Mutating a nanobody against the FAD-binding domain of respiratory burst oxidase homolog J

The starting design is a 119-residue nanobody modelled against the FAD-binding FR-type domain of putative respiratory burst oxidase homolog protein J from Arabidopsis thaliana. Every structure and binding effect here is computed, and nothing has been measured.

Target sequence: EHNHRVHIIKAIVYSGNVLALYMTKPQGFKYKSGMYMFVKCPDISKFEWHPFSITSAPGDEYLSVHIRALGDWTSELRNRFAETCEPHQKSKPSPNDLIRMETRARGANPHVEESQALFPRIFIKGPYGAPAQS

Starting design: QVQLVESGGGLVQAGGSLRLSCAASGYTSSLNWMGWYRQAPGKERELVAGINLPGGTPYYADSVKGRFTISRDNAKNTVYLQMNSLKPEDTAVYYCAALDSARGNYYYWGQGTQVTVSS

The two are predicted to dock like this:
Amino acid sequence: EHNHRVHIIKAIVYSGNVLALYMTKPQGFKYKSGMYMFVKCPDISKFEWHPFSITSAPGDEYLSVHIRALGDWTSELRNRFAETCEPHQKSKPSPNDLIRMETRARGANPHVEESQALFPRIFIKGPYGAPAQS
Amino acid sequence: QVQLVESGGGLVQAGGSLRLSCAASGYTSSLNWMGWYRQAPGKERELVAGINLPGGTPYYADSVKGRFTISRDNAKNTVYLQMNSLKPEDTAVYYCAALDSARGNYYYWGQGTQVTVSS
Repeated sequence: EHNHRVHIIKAIVYSGNVLALYMTKPQGFKYKSGMYMFVKCPDISKFEWHPFSITSAPGDEYLSVHIRALGDWTSELRNRFAETCEPHQKSKPSPNDLIRMETRARGANPHVEESQALFPRIFIKGPYGAPAQS
Repeated sequence: QVQLVESGGGLVQAGGSLRLSCAASGYTSSLNWMGWYRQAPGKERELVAGINLPGGTPYYADSVKGRFTISRDNAKNTVYLQMNSLKPEDTAVYYCAALDSARGNYYYWGQGTQVTVSS
């Protein structure tokens, strides 16, 4: 099987313990609506893959998953991303809490502390499943 | 809430077969994936096999390809793991898991069923 280390574009923690991860789409990674992928975070477990439905559209330049962090592994994932985030400041008129995180080669995003924030390492396998019926 | 109930574990000699079942009950209409993990003593839990419920496309870990088959009963929200040509290395507690994508990709876990393969 073939897996990919992906770069995290941003991570958002919404109220209700939903972690949204946006990541680079590996070259040649093609999928259709309704498919899922496996996600592994070696900083949590070297061997444990967890499936998540892909929430980005097939034509988007990125991949995304939205994960409710209510289990042991998913809670640890959320916590590790939250540890690397700048604390959320409430956006006027937004109804949700936002934590913004980015992976960068050098230099900090203006909304991230000057020290480099290191995202947890994320690997994916996929896509898997049957596409949704049209 | 969704509840997962595993069955079918037991003791078997190497080369033998077992069939595990996992029945999902409760609010199951938004489950889109079910699968099996296993954990041997002193080792990390690992994914064994899974299946996408709408399409039925299976996934297998390399260590079990060709020996294990995951399948489902569409009418019962039940998945099966047929385990053939069992090896002592397959000894573990096997856990069923289910993914509910409508609830923000939330996992449900069963309590586990022991599989022991004697040499």

Numbering runs sequentially along each chain rather than by an antibody scheme. The binder's CDR3 sets Leu99, Asn105 and Tyr107 along the target strand from His50 to Ser53, and also reaches target His66 and Arg68. Trp33 in CDR1 and Asn52 and Tyr59 in CDR2 cover the patch around target Tyr36 and Phe38. Framework residues Tyr37, Glu44 and Arg45 meet the target loop from Ser45 to Trp49. Each variant is built on and compared with the incumbent, the best design so far.

Variant 1. G104L is predicted to strengthen binding and becomes the incumbent. Glycine offers only a main-chain hydrogen bond to target Arg68. Leucine keeps that bond and rests against target Val18 and Arg68, so the gain probably comes from burying more nonpolar surface.

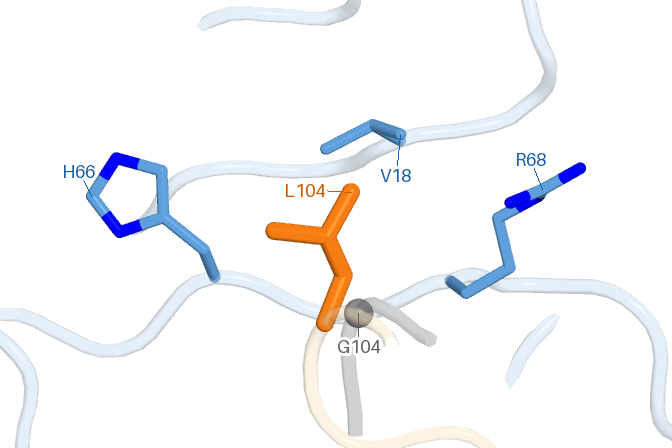
G104L beside target Val18, His66 and Arg68, with the old residue in gray, the new side chain in orange and target residues in blue. In every panel, a dashed line is a polar contact in that particular model; the text goes by what most predictions agree on, which may be fewer bonds.

Variant 2. With W33M/N105Y/Y106Q, predicted affinity is lower, and the incumbent stays. Met33 keeps tryptophan's neighbours but loses its hydrogen bond to target Tyr36. Tyr105 gives up asparagine's bonds to the backbone of target Ser53 and His66, lying against Val18 and His66 instead. Gln106 still touches target Arg68 and Leu70. The lost bonds may matter, but no single mutation can be blamed.

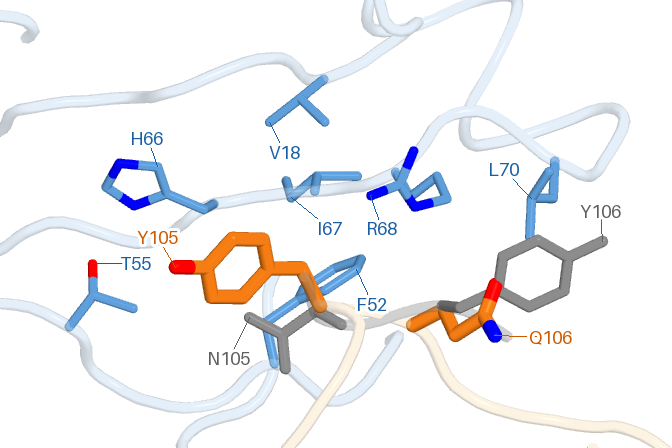
N105Y and Y106Q among target Val18, Phe52, His66, Arg68 and Leu70.

Variant 3. L99N/L104R/Y107A is predicted to be severely damaging and is dropped. In the incumbent, these positions cover target His50, Pro51, Phe52, Val18 and Arg68. The variant cannot be placed reliably, so its contacts are unknown. Removing so much hydrophobic surface at once is a plausible cause.

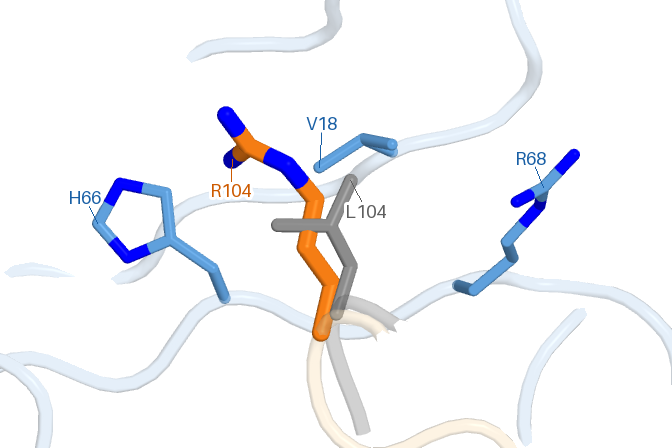
L104R with target Val18, His66 and Arg68.

Variant 4. Y107R makes predicted binding much weaker and is not kept. Tyrosine lies across target His50, Pro51 and Phe52. Arginine hydrogen-bonds to His50 and the Pro51 backbone but no longer rests on the proline, and binder Tyr37 loses its packing against target Glu48. A charged group seems a poor exchange for a ring here, even when it finds polar partners.

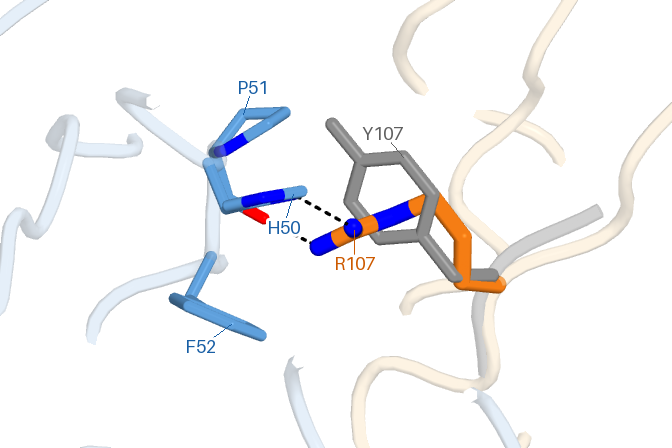
Y107R with target His50, Pro51 and Phe52.

Variant 5. G55S is predicted to be advantageous and is carried forward. Glycine and serine alike only graze target Ala130 from CDR2, and binder Leu47 loses contact with target Trp49. The contacts do not explain the gain.

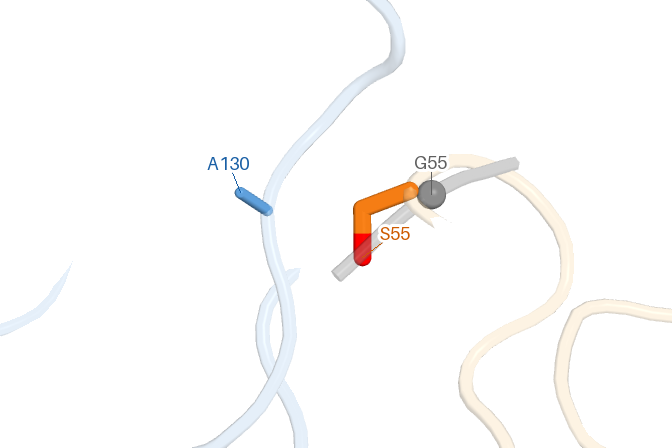
G55S near target Ala130.

Variant 6. For Y107L, predicted affinity is higher, giving a new incumbent. Leucine stays on target His50 and Pro51, without tyrosine's contact with Phe52 or its bond to the Pro51 backbone. Binder Tyr37 lets go of target His50 and, along with binder Leu47, settles against target Trp49. A wholly nonpolar side chain may suit this spot and let the framework sit better.

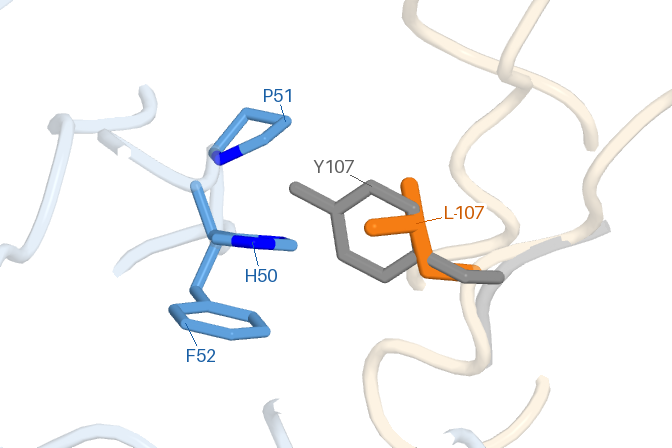
Y107L beside target His50, Pro51 and Phe52.

Variant 7. N105R is predicted to weaken binding sharply and is discarded. Asparagine sits against target Phe52 and hydrogen-bonds to the backbone of Ser53 and His66, bridging two strands. No dependable binding arrangement emerges with arginine, which is probably too long to make that bridge.

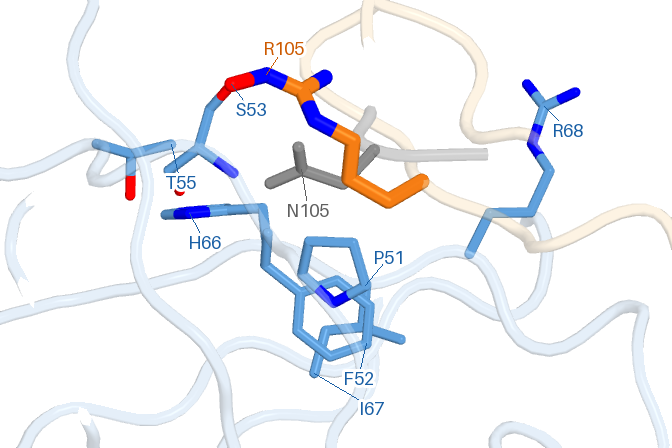
N105R among target Phe52, Ser53, His66 and Arg68.

Variant 8. With L99R, predicted affinity is far lower, so Leu99 remains. The leucine covers target Pro51 and Phe52, whereas the arginine complex is too uncertain to read. Burying a charge against these nonpolar residues would likely be costly.

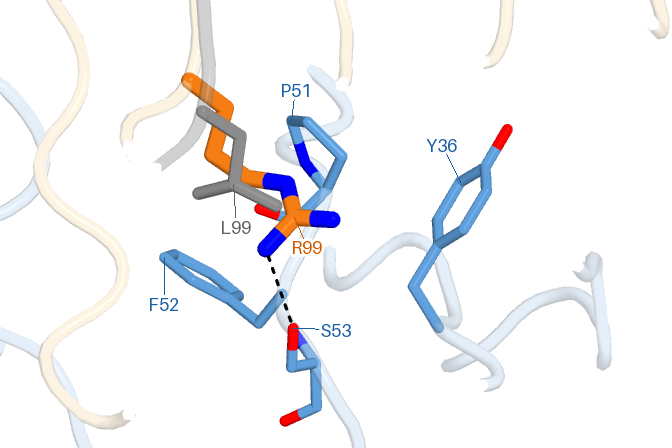
L99R with target Tyr36, Pro51, Phe52 and Ser53.

Variant 9. N52D is predicted to be tolerated, with about the same binding, and the incumbent is retained. Binder Asn52 touches target Tyr36 and Gly129 and bonds to the Ala130 backbone. Aspartate keeps only the Gly129 contact, which suggests that the others contribute little.

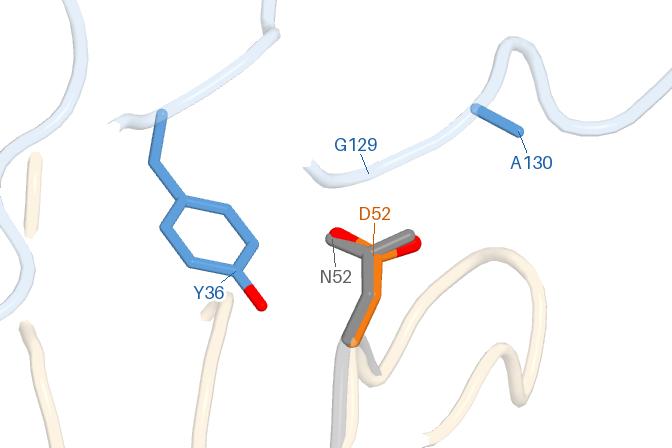
N52D beside target Tyr36, Gly129 and Ala130.

Variant 10. S55G/R103L/N105D gives much weaker predicted binding and is set aside. Gly55 undoes an earlier gain, and Leu103 loses arginine's faint contact with target Arg68. Asp105 still engages target Phe52 and Ser53 but lacks the bond to the His66 backbone, perhaps because a carboxylate cannot donate hydrogen bonds as an amide does. Binder Asn32 also loses its bond to target Ser53. The mutations' shares cannot be separated.

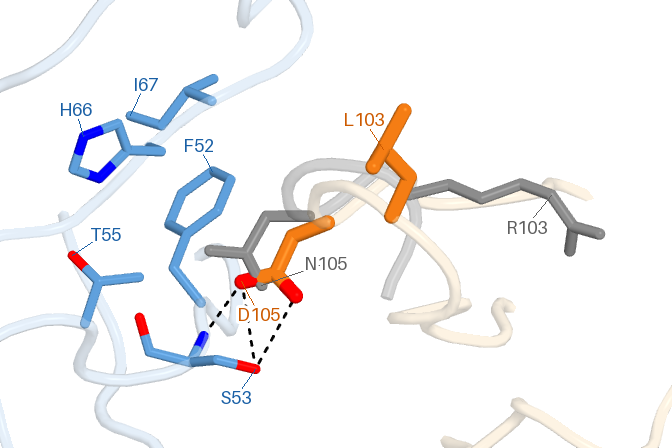
N105D and R103L with target Phe52, Ser53, Thr55, His66 and Ile67.

Variant 11. W33L is predicted to be highly damaging, and Trp33 stays. Tryptophan spans target Tyr36, Phe38 and Pro51 and hydrogen-bonds to Tyr36. Leucine loses that bond and the Phe38 contact, while binder Asn52 also parts from target Tyr36. This aromatic patch appears to need a broader side chain.

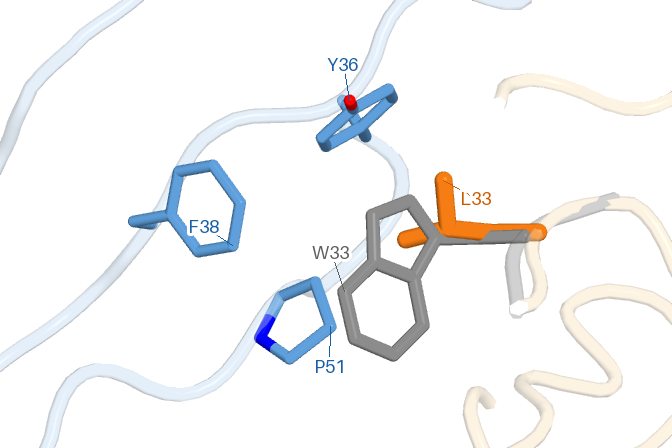
W33L against target Tyr36, Phe38 and Pro51.

Variant 12. L104W leaves predicted affinity essentially unchanged, so Leu104 is kept. Tryptophan preserves the contacts with target Val18 and Arg68 and adds His66. Leucine apparently already captures the useful packing, though there is room for more bulk.

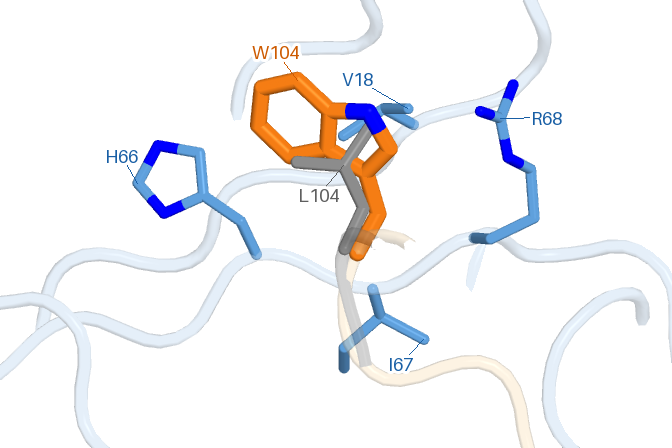
L104W beside target Val18, His66, Ile67 and Arg68.

Variant 13. With Y59K/Y106I/L107F, predicted binding is stronger, and all three enter the incumbent. Lys59 stays against target Tyr128 and trades tyrosine's contacts with Phe38 and Lys125 for a salt bridge to target Glu1. Ile106 and Phe107 keep their predecessors' partners. Binder Ser101 gains a hydrogen bond to target Ser53, and binder Asn105 adds a main-chain bond to target His66 and contact with Ile67. Against this, binder Trp33 loses its bond to target Tyr36, and framework packing against target Trp49 is lost. The salt bridge or a closer CDR3 fit could explain the gain, but no mutation is isolated.

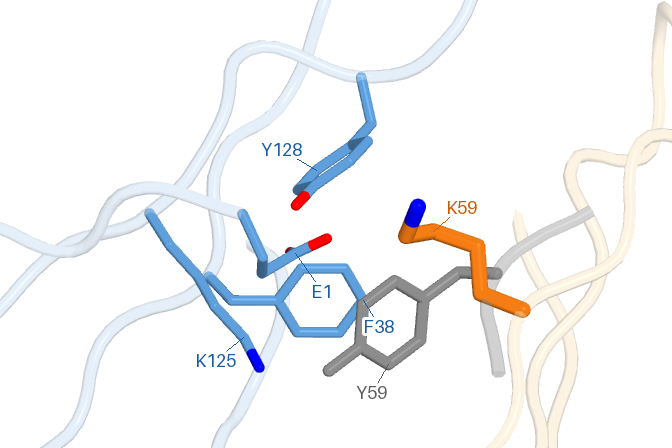
Y59K with target Glu1, Phe38, Lys125 and Tyr128.

Variant 14. N105T is predicted to weaken binding greatly and is not adopted. Threonine keeps contact with target Phe52 and bonds to the His66 and Arg68 backbone, but loses Ser53 and Ile67. Binder Asn32 and Ser101 lose their bonds to target Ser53 too. The short, branched side chain seems unable to link both strands as asparagine does.

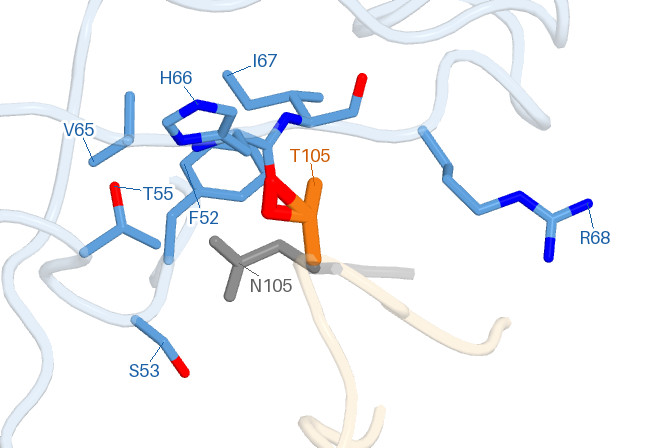
N105T among target Phe52, Ser53, His66, Ile67 and Arg68.

Variant 15. For F107Y, predicted affinity is much lower, and the incumbent holds. Both rings lie on target His50 and Pro51, and both Tyr107 and binder Tyr37 now hydrogen-bond to His50. However, binder Ser101 loses target Ser53 and binder Asn105 loses target Ile67. The hydroxyl is the only chemical difference, and accommodating it may unsettle CDR3 or cost more in lost hydration than its bond repays.

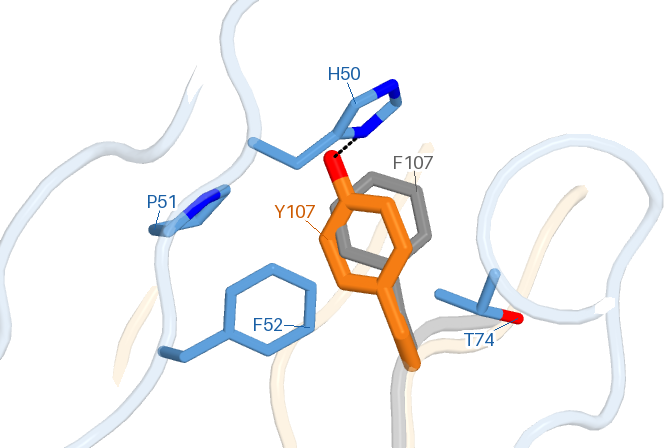
F107Y with target His50, Pro51, Phe52 and Thr74.

Variant 16. L99Y is predicted to be very damaging and is dropped. Leucine fits against target Pro51 and Phe52, but the tyrosine variant yields no trustworthy placement. Taken with the arginine result, this suggests a site that resists larger, more polar side chains.

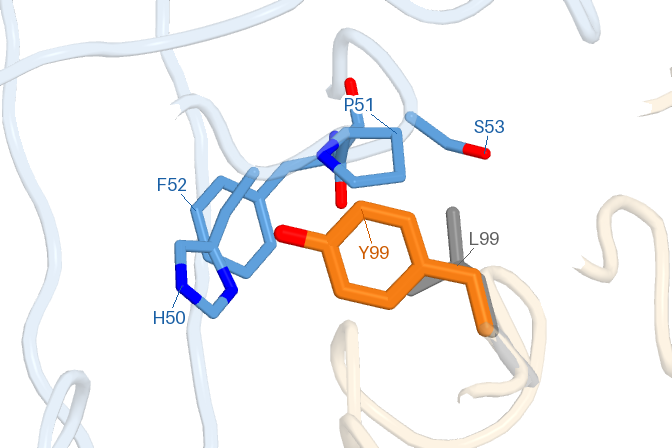
L99Y laid onto the incumbent's pose, with target His50, Pro51, Phe52 and Ser53.

The best design overall is variant 13, which carries G55S/Y59K/G104L/Y106I/Y107F relative to the start. Its predicted binding is far stronger than the starting design's, and its interface is modelled with confidence.

Final design: QVQLVESGGGLVQAGGSLRLSCAASGYTSSLNWMGWYRQAPGKERELVAGINLPSGTPKYADSVKGRFTISRDNAKNTVYLQMNSLKPEDTAVYYCAALDSARLNIFYWGQGTQVTVSS

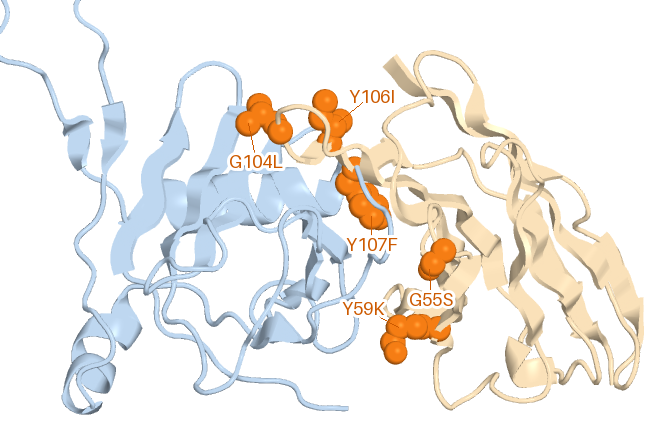
The whole final complex, with the target in pale blue, the binder in pale orange and side chains that differ from the start as orange spheres.

The predictions favor a binder whose CDR3 follows the target strands around Phe52 and His66. They favor asparagine at binder position 105 to bridge the strand backbones, leucine at 99 over target Pro51 and Phe52, and nonpolar phenylalanine or leucine at 107 against target His50 and Pro51. Leucine or tryptophan at 104 covers target Val18, and tryptophan at 33 spans the target's Tyr36 and Phe38 patch. Binder Ser55 helps for reasons the contacts do not show, Lys59 and Ile106 are supported only in combination with Phe107, and binder position 52 accepts asparagine or aspartate. The predictions argue against arginine or tyrosine at 99 and 107, leucine at 33, and replacing Asn105, even with a residue as small and polar as threonine.